Researcher: The target is the sporulation-control protein from Bacillaceae.

Target sequence: MFSKLMCRFGIGATKIDLVLNKKEFRPGDVIKGEYELTGGRVEQKLKRIETDLLQYEDNRSSVLHQNTILSSSTMKANEQRTIHFSCRLSDAFPPSSEKVSYKFVTRLVFDDGVNSVDHDEFQILV

Starting minibinder: NEEELGRHYFYNNPFWPPKEYRRMFRLNARYARENKARGDPTALEDFELVRRRMLEMLRRAAKGDPELREVLEELEEKFEEVLEELQ

Here is the predicted structure of the unmutated complex.
Amino acid sequence: MFSKLMCRFGIGATKIDLVLNKKEFRPGDVIKGEYELTGGRVEQKLKRIETDLLQYEDNRSSVLHQNTILSSSTMKANEQRTIHFSCRLSDAFPPSSEKVSYKFVTRLVFDDGVNSVDHDEFQILV
Amino acid sequence: NEEELGRHYFYNNPFWPPKEYRRMFRLNARYARENKARGDPTALEDFELVRRRMLEMLRRAAKGDPELREVLEELEEKFEEVLEELQ
């Protein structure tokens, strides 16, 4: 009970990390990577992984891509899992600059409504 | 699998190619059915979330693209079929 309460505040919860093959890409590249899940101190039921590709332009954000992977499994304490990730960048996405930036925001959602969140910035070169 | 299709599709598609949308639909439908079978009372709600997030992106991608428009129409029907099943 207390351990599950601490997980609601992010203490000892299952973590998610999206690991990209690199952090700099060219227009039209395929971004490859893996979701790395690391079980925390208690067992948690996973509901889904949500990943948004965001573009920021002059304090405005746009969602360029959304992916959702539902789960039917339970993550044991200290368990390690890897799930393949890929995402193709449009040739039309502008290069990164002082005004334009890109990131993935990944949420691992548990059955109790708490999320583990990861942010992964990357750049699109000329 | 994805590699067999990816290189050809990815060169000219700013989003997922048609087969990737279909693959992700099938994957999520399988998980939703499994969750329902295990007694998860939120299996329907979760699959509705997938529908909303995927179709929002697919509708944007399908503008001016007949092939993706066809995928959109196909998946709209298939989502309704699975949602009915999950009732």

Modeller: All structures and binding effects discussed here are computed predictions, not laboratory measurements.

Researcher: What does the replacement E3P do in the binder?

Modeller: E3 sits in a loop with no lasting target contact. The variant is predicted to bind more tightly and becomes the reference, on which further variants build until one outranks it. The pose shifts, but P3 makes no lasting contact either; proline may help by restricting the loop.

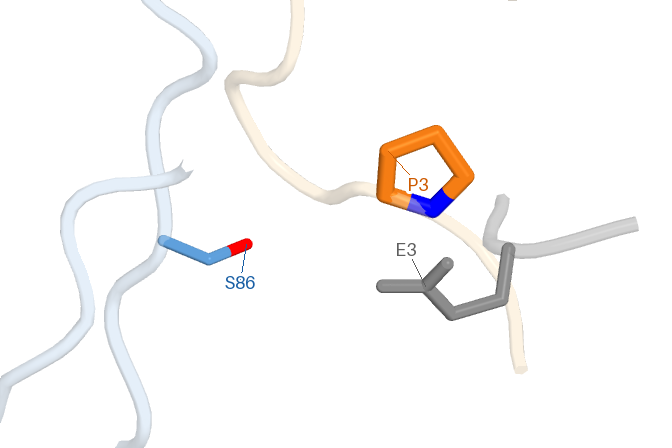
E3P near target S86, with the old binder laid onto the new pose, the old side chain gray, the new one orange and the target blue. Throughout, dashed lines are the polar contacts of just the one model drawn; the text goes by what most predictions agree on, which may be fewer bonds.

Researcher: What about R7W, Y11Q and R53K together?

Modeller: In the binder's loop, R7 has no steady partner and Y11 grazes target F93. R53, in helix 2, forms a salt bridge with target D52, hydrogen-bonds to T68 and the N67 backbone, and rests against E50 and Q66. Computed binding drops sharply, with no reliable pose. Lysine probably cannot reproduce arginine's branching network, though the other replacements may contribute.

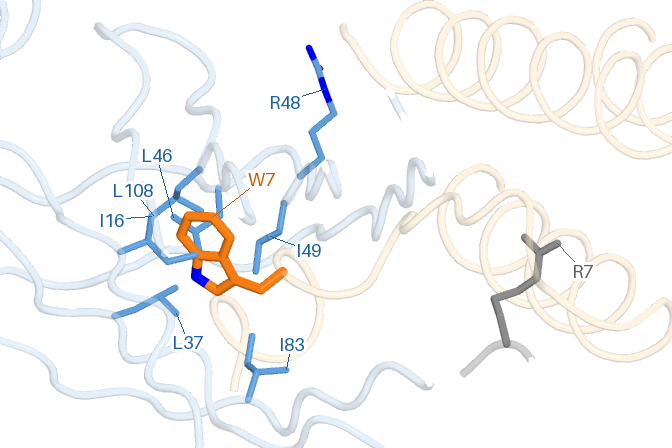
R7W laid onto the earlier pose, with target residues including L46, R48 and I49.

Researcher: And Y31W?

Modeller: Y31, in helix 1, lies against target L70. This variant ranks lower. Tryptophan also reaches target S71 and S72, and the binder's loop gains contacts with target H65, H84 and C87. The larger ring may force a less favorable pose despite the extra contacts.

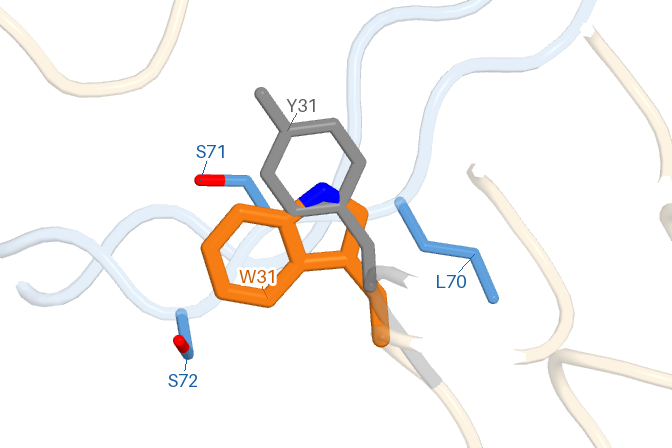
Y31W beside target L70, S71 and S72.

Researcher: How does N28Y with M57T fare?

Modeller: N28, in helix 1, hydrogen-bonds to the target backbone at T68 and L70; M57, in helix 2, covers target H65 and Q66. The pair is predicted to weaken binding greatly, leaving the placement uncertain. Tyrosine may not fit where a small amide meets a strand, and threonine lacks methionine's reach.

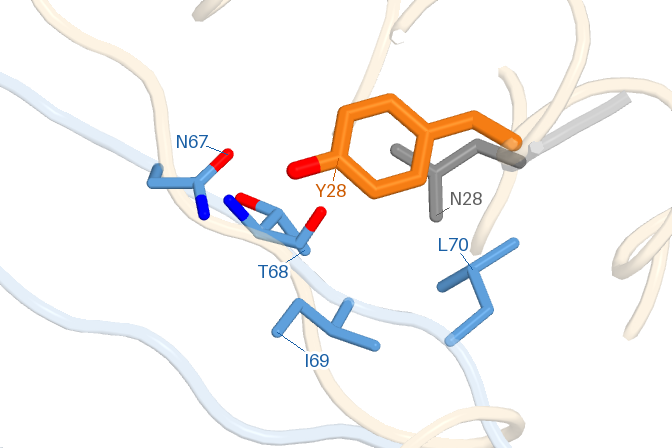
N28Y laid onto the earlier pose, beside target N67, T68, I69 and L70.

Researcher: What happens with E4N?

Modeller: Loop residue E4 has no stable target contact. Computed binding goes down. N4 finds no partner either, while the pose shifts and binder N35 loses its hydrogen bond to the target S71 backbone, suggesting an indirect effect.

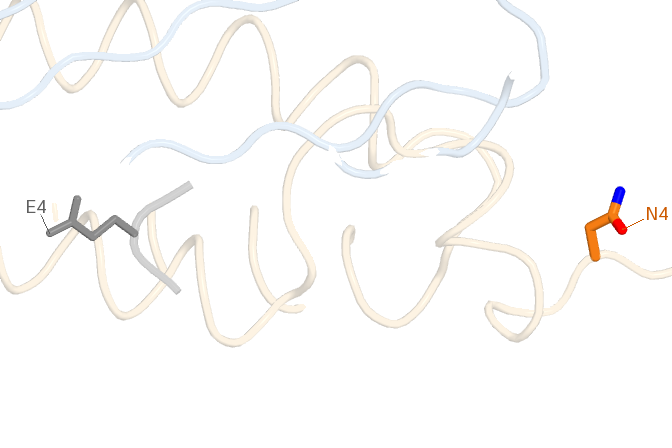
E4N, with the old binder laid onto the new pose.

Researcher: And R7E with N12T?

Modeller: Neither loop residue touches the target consistently. The variant ranks higher and becomes the reference. T12 brushes target H65, S86, C87 and R88. In the shifted pose, binder Y11 pairs backbones with target S86, and binder R53 hydrogen-bonds to target Q66. The loop may sit better, through either replacement or both.

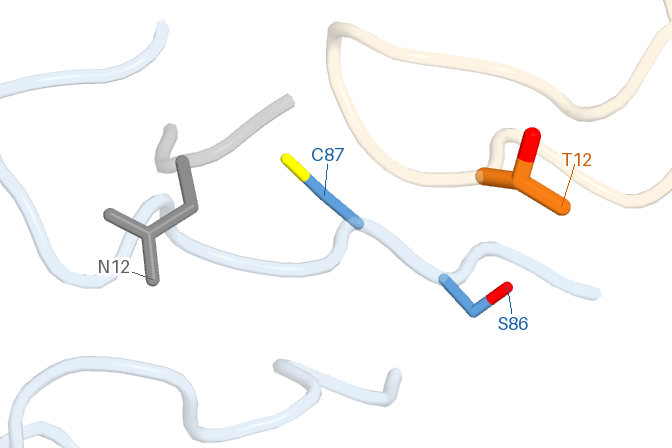
N12T near target S86 and C87, with the old binder laid onto the new pose.

Researcher: What do N35A and E56R do?

Modeller: N35, in helix 1, hydrogen-bonds to the target S71 backbone, and E56, in helix 2, to target Q66. The variant is predicted to bind far more weakly and has no dependable pose. Alanine cannot keep that side-chain bond, a plausible cause, but the charge reversal could also matter.

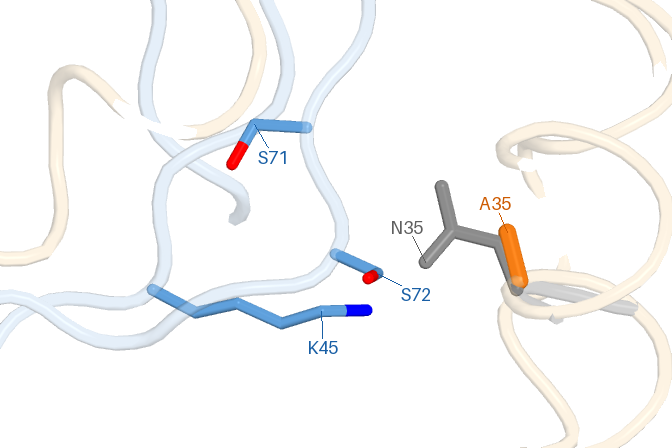
N35A laid onto the earlier pose, near target K45, S71 and S72.

Researcher: How about T12L with E34Q?

Modeller: T12 lightly meets target H65 and S86 through R88, while E34, in helix 1, hydrogen-bonds to target S72. Computed binding falls steeply. Without a trustworthy pose, the contacts cannot show whether leucine's bulk or the lost charge is responsible.

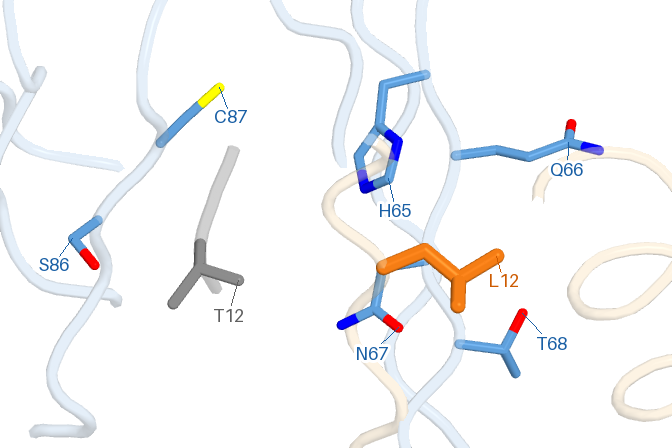
T12L laid onto the earlier pose, with target residues including H65, S86 and C87.

Researcher: And E34K alone?

Modeller: This replaces the same partner of target S72. The variant ranks far lower, with no clear placement. Lysine cannot accept a hydrogen bond as glutamate does, and its positive charge may suit the current neighbors on helix 1 poorly.

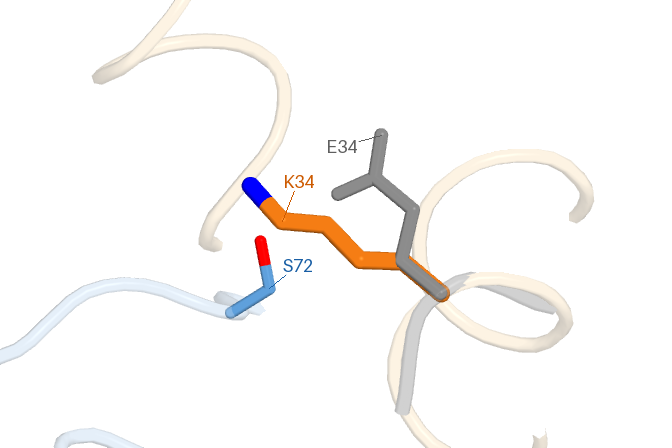
E34K laid onto the earlier pose, beside target S72.

Researcher: What does F10G do?

Modeller: Loop residue F10 skims target H84 and S86. The replacement is predicted to weaken binding greatly. G10 has no steady contact. As the pose shifts, binder F15 meets target L64 and F93, but binder Y11, D40 and R53 lose their bonds to target S86, K47 and Q66, respectively. Glycine may loosen this particular loop arrangement.

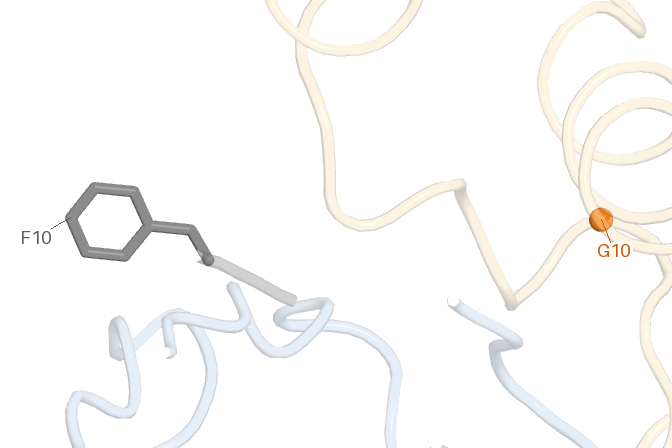
F10G, with the old binder laid onto the new pose.

Researcher: And F10D, T12N and R38E?

Modeller: F10 and T12 make light contacts around target S86; R38, in helix 1, hydrogen-bonds to the target S72 backbone. Computed binding goes far down. Both loop positions disengage, binder Y11 loses its backbone pairing, and E38 only grazes target S72. Glutamate cannot donate arginine's hydrogen bond, which may be part of the cost.

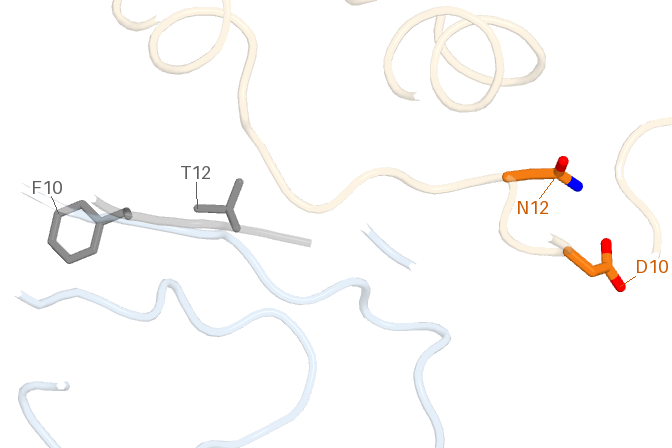
F10D and T12N, with the old binder laid onto the new pose.

Researcher: What about F10G, Y31E and E34K together?

Modeller: F10 skims target H84 and S86, Y31 lies along target L70 through S72, and E34 bonds to target S72. The variant is predicted to bind far more tightly and becomes the reference. E31 keeps the packing and adds hydrogen bonds to target S72's backbone and side chain. K34 rests against that serine, while G10 has no steady partner. The pose shifts: binder P3 meets target V63, and binder E4 pairs backbones with target S61 and V63, although binder Y11 and R60 lose their bonds to the target backbone.

F10G and E34K each rank far lower alone, so context matters. E31 may balance K34's charge one helical turn away, but no variant isolates Y31E.

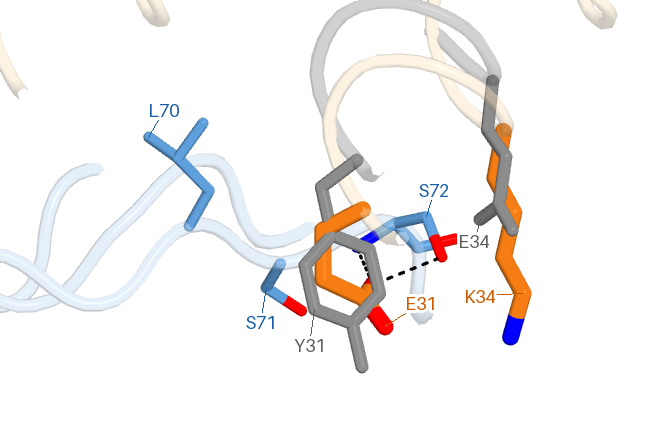
Y31E and E34K beside target L70, S71 and S72.

Researcher: How does G6E fare?

Modeller: Loop residue G6 pairs backbones with target V63. Computed binding is essentially unchanged, so the reference keeps glycine. That pairing disappears, along with contacts of binder P3 and E4. New ones may compensate: binder L5, Y9 and R60 reach target L64, E57 and V63, respectively.

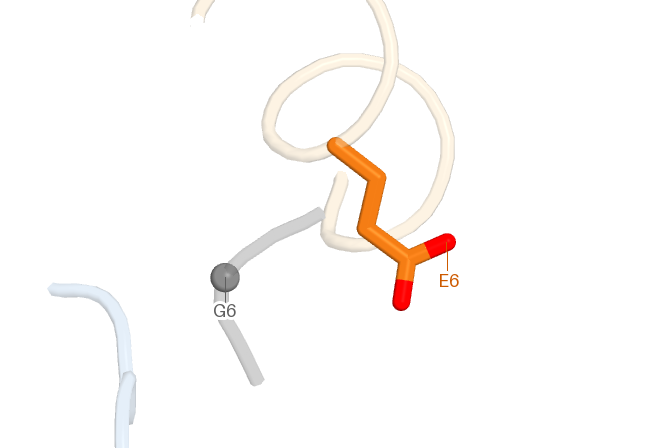
G6E, with the old binder laid onto the new pose.

Researcher: And W16Y, R38N and D46I?

Modeller: Loop residue W16 lies against target H65 and N67 and bonds to the S86 backbone. R38 holds target S72, and D46, in helix 2, forms salt bridges with target K47 and R48. The variant ranks far lower, without a reliable pose. Losing an acid beside that basic patch is one likely cost; both shortened side chains could add others.

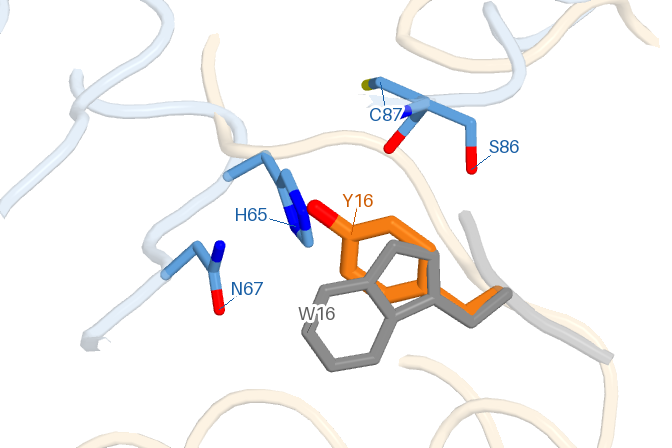
W16Y laid onto the earlier pose, near target H65, N67, S86 and C87.

Researcher: What does A32N do?

Modeller: A32, in helix 1, just reaches target L70. Computed binding drops heavily, and no convincing pose emerges. The space beside that leucine probably cannot take a larger, polar side chain.

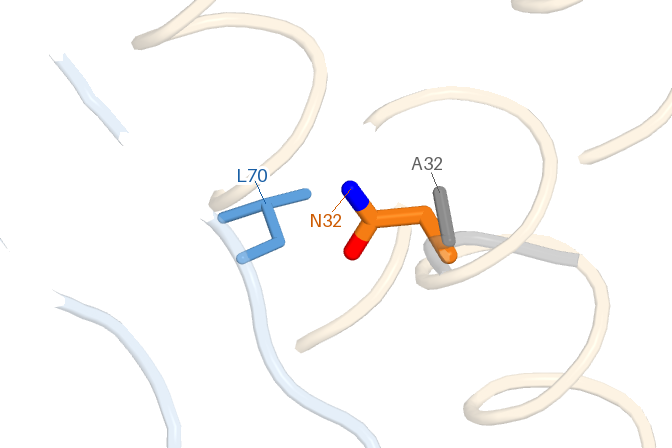
A32N laid onto the earlier pose, beside target L70.

Researcher: How about E31F with L49E?

Modeller: E31 hydrogen-bonds to target S72, and L49, in helix 2, leans on target R48. The variant is predicted to bind much more weakly, with its placement unresolved. Phenylalanine cannot make those bonds, and target R48 may prefer nonpolar packing here to an opposite charge. Either could explain the result.

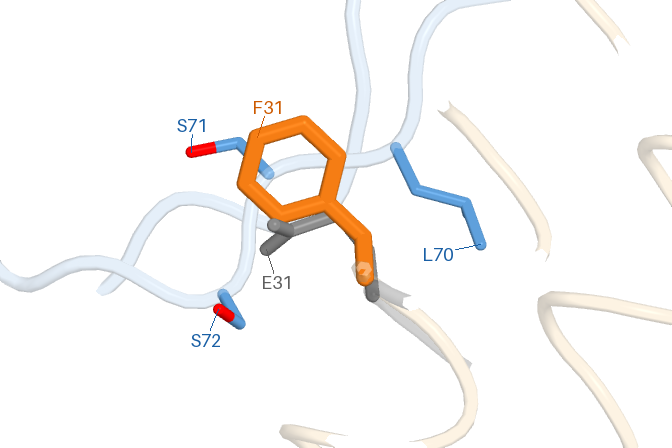
E31F beside target L70, S71 and S72.

Researcher: And N1L, P3I and R53S?

Modeller: In the binder's loop, N1 grazes target N59 and S61, and P3 nestles against target L54 and S61 through V63. R53 holds its network around target D52. The variant ranks far lower and lacks a dependable pose. Serine is probably too short and, being uncharged, cannot keep the salt bridge; the loop replacements may also hurt.

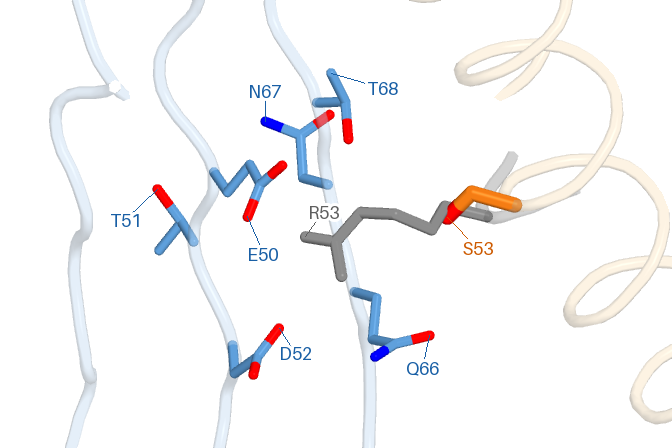
R53S with target E50, T51, D52, Q66, N67 and T68.

Researcher: What happens with L5W and N28F?

Modeller: Loop residue L5 touches target V63, and N28 bonds to the target backbone at T68 and L70. Computed binding falls sharply. The binder docks differently, with W5 against target F9 and V114, and F28 against target F2, L5, M6 and F9. Losing the amide while adding aromatic surface may draw it to this hydrophobic patch.

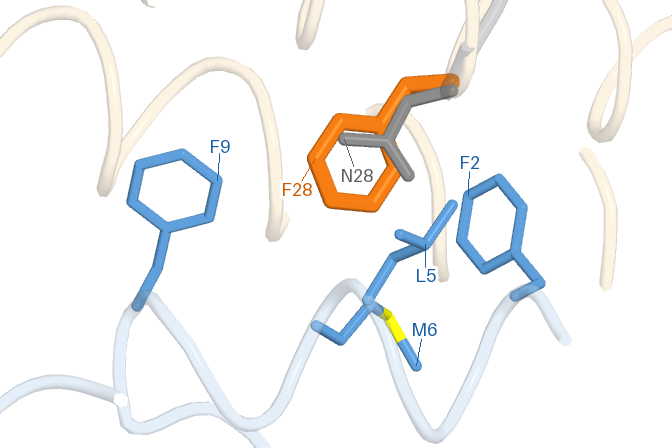
N28F near target F2, L5, M6 and F9, with the old binder laid onto the new pose.

Researcher: And N35A, R38Q and E56R?

Modeller: N35 and R38 bond to the target backbone at S71 and S72, and E56 brushes target Q66. The combination is predicted to weaken binding greatly. R56 hydrogen-bonds to target Q66, but A35 and Q38 only graze target S72. Binder K34 leaves that serine, and binder E4 loses its bond to target S61. The losses apparently outweigh the gain.

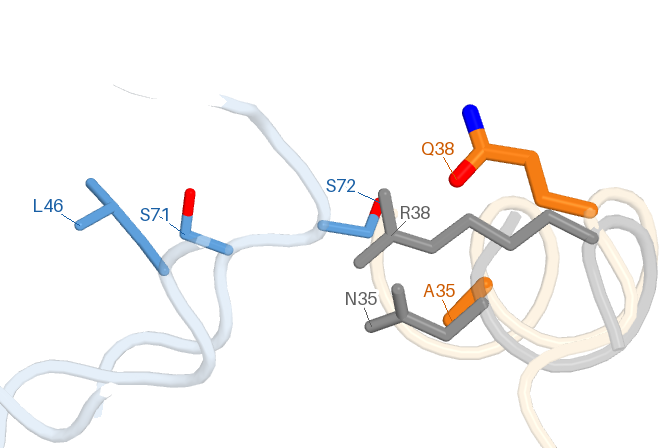
N35A and R38Q near target L46, S71 and S72.

Researcher: Which design ranks highest overall?

Modeller: The reference carrying E3P, R7E, F10G, N12T, Y31E and E34K. It is predicted to bind far more tightly than the start, with a confidently modelled interface.

Its sequence: NEPELGEHYGYTNPFWPPKEYRRMFRLNAREARKNKARGDPTALEDFELVRRRMLEMLRRAAKGDPELREVLEELEEKFEEVLEELQ

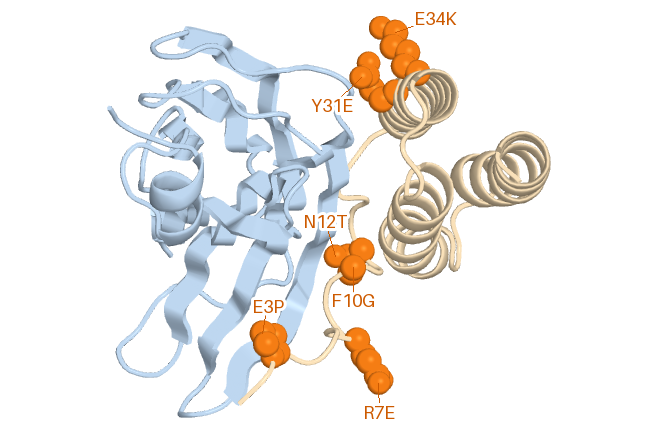
The final complex, with the target pale blue, the binder pale orange and side chains that differ from the start as orange spheres.

Researcher: What does this target want from a binder?

Modeller: The predictions favor hydrogen-bonding side chains along target T68 through S72, supplied by binder N28, E31, N35 and R38, with a small alanine at binder position 32. They also favor complementary charges: binder D46 against target K47 and R48, and binder R53 against target D52. Binder F15, W16, L49, V50 and M57 provide nonpolar packing, while the loop from P3 to G6 lies along target S61 through V63, pairing backbones with it.

They disfavor aromatic rings at binder position 28, tryptophan at 31, and shortening the polar anchors, though much of that evidence comes from combined replacements. Binder G10 and K34 are favored only together with E31, so each replacement needs judging in its context.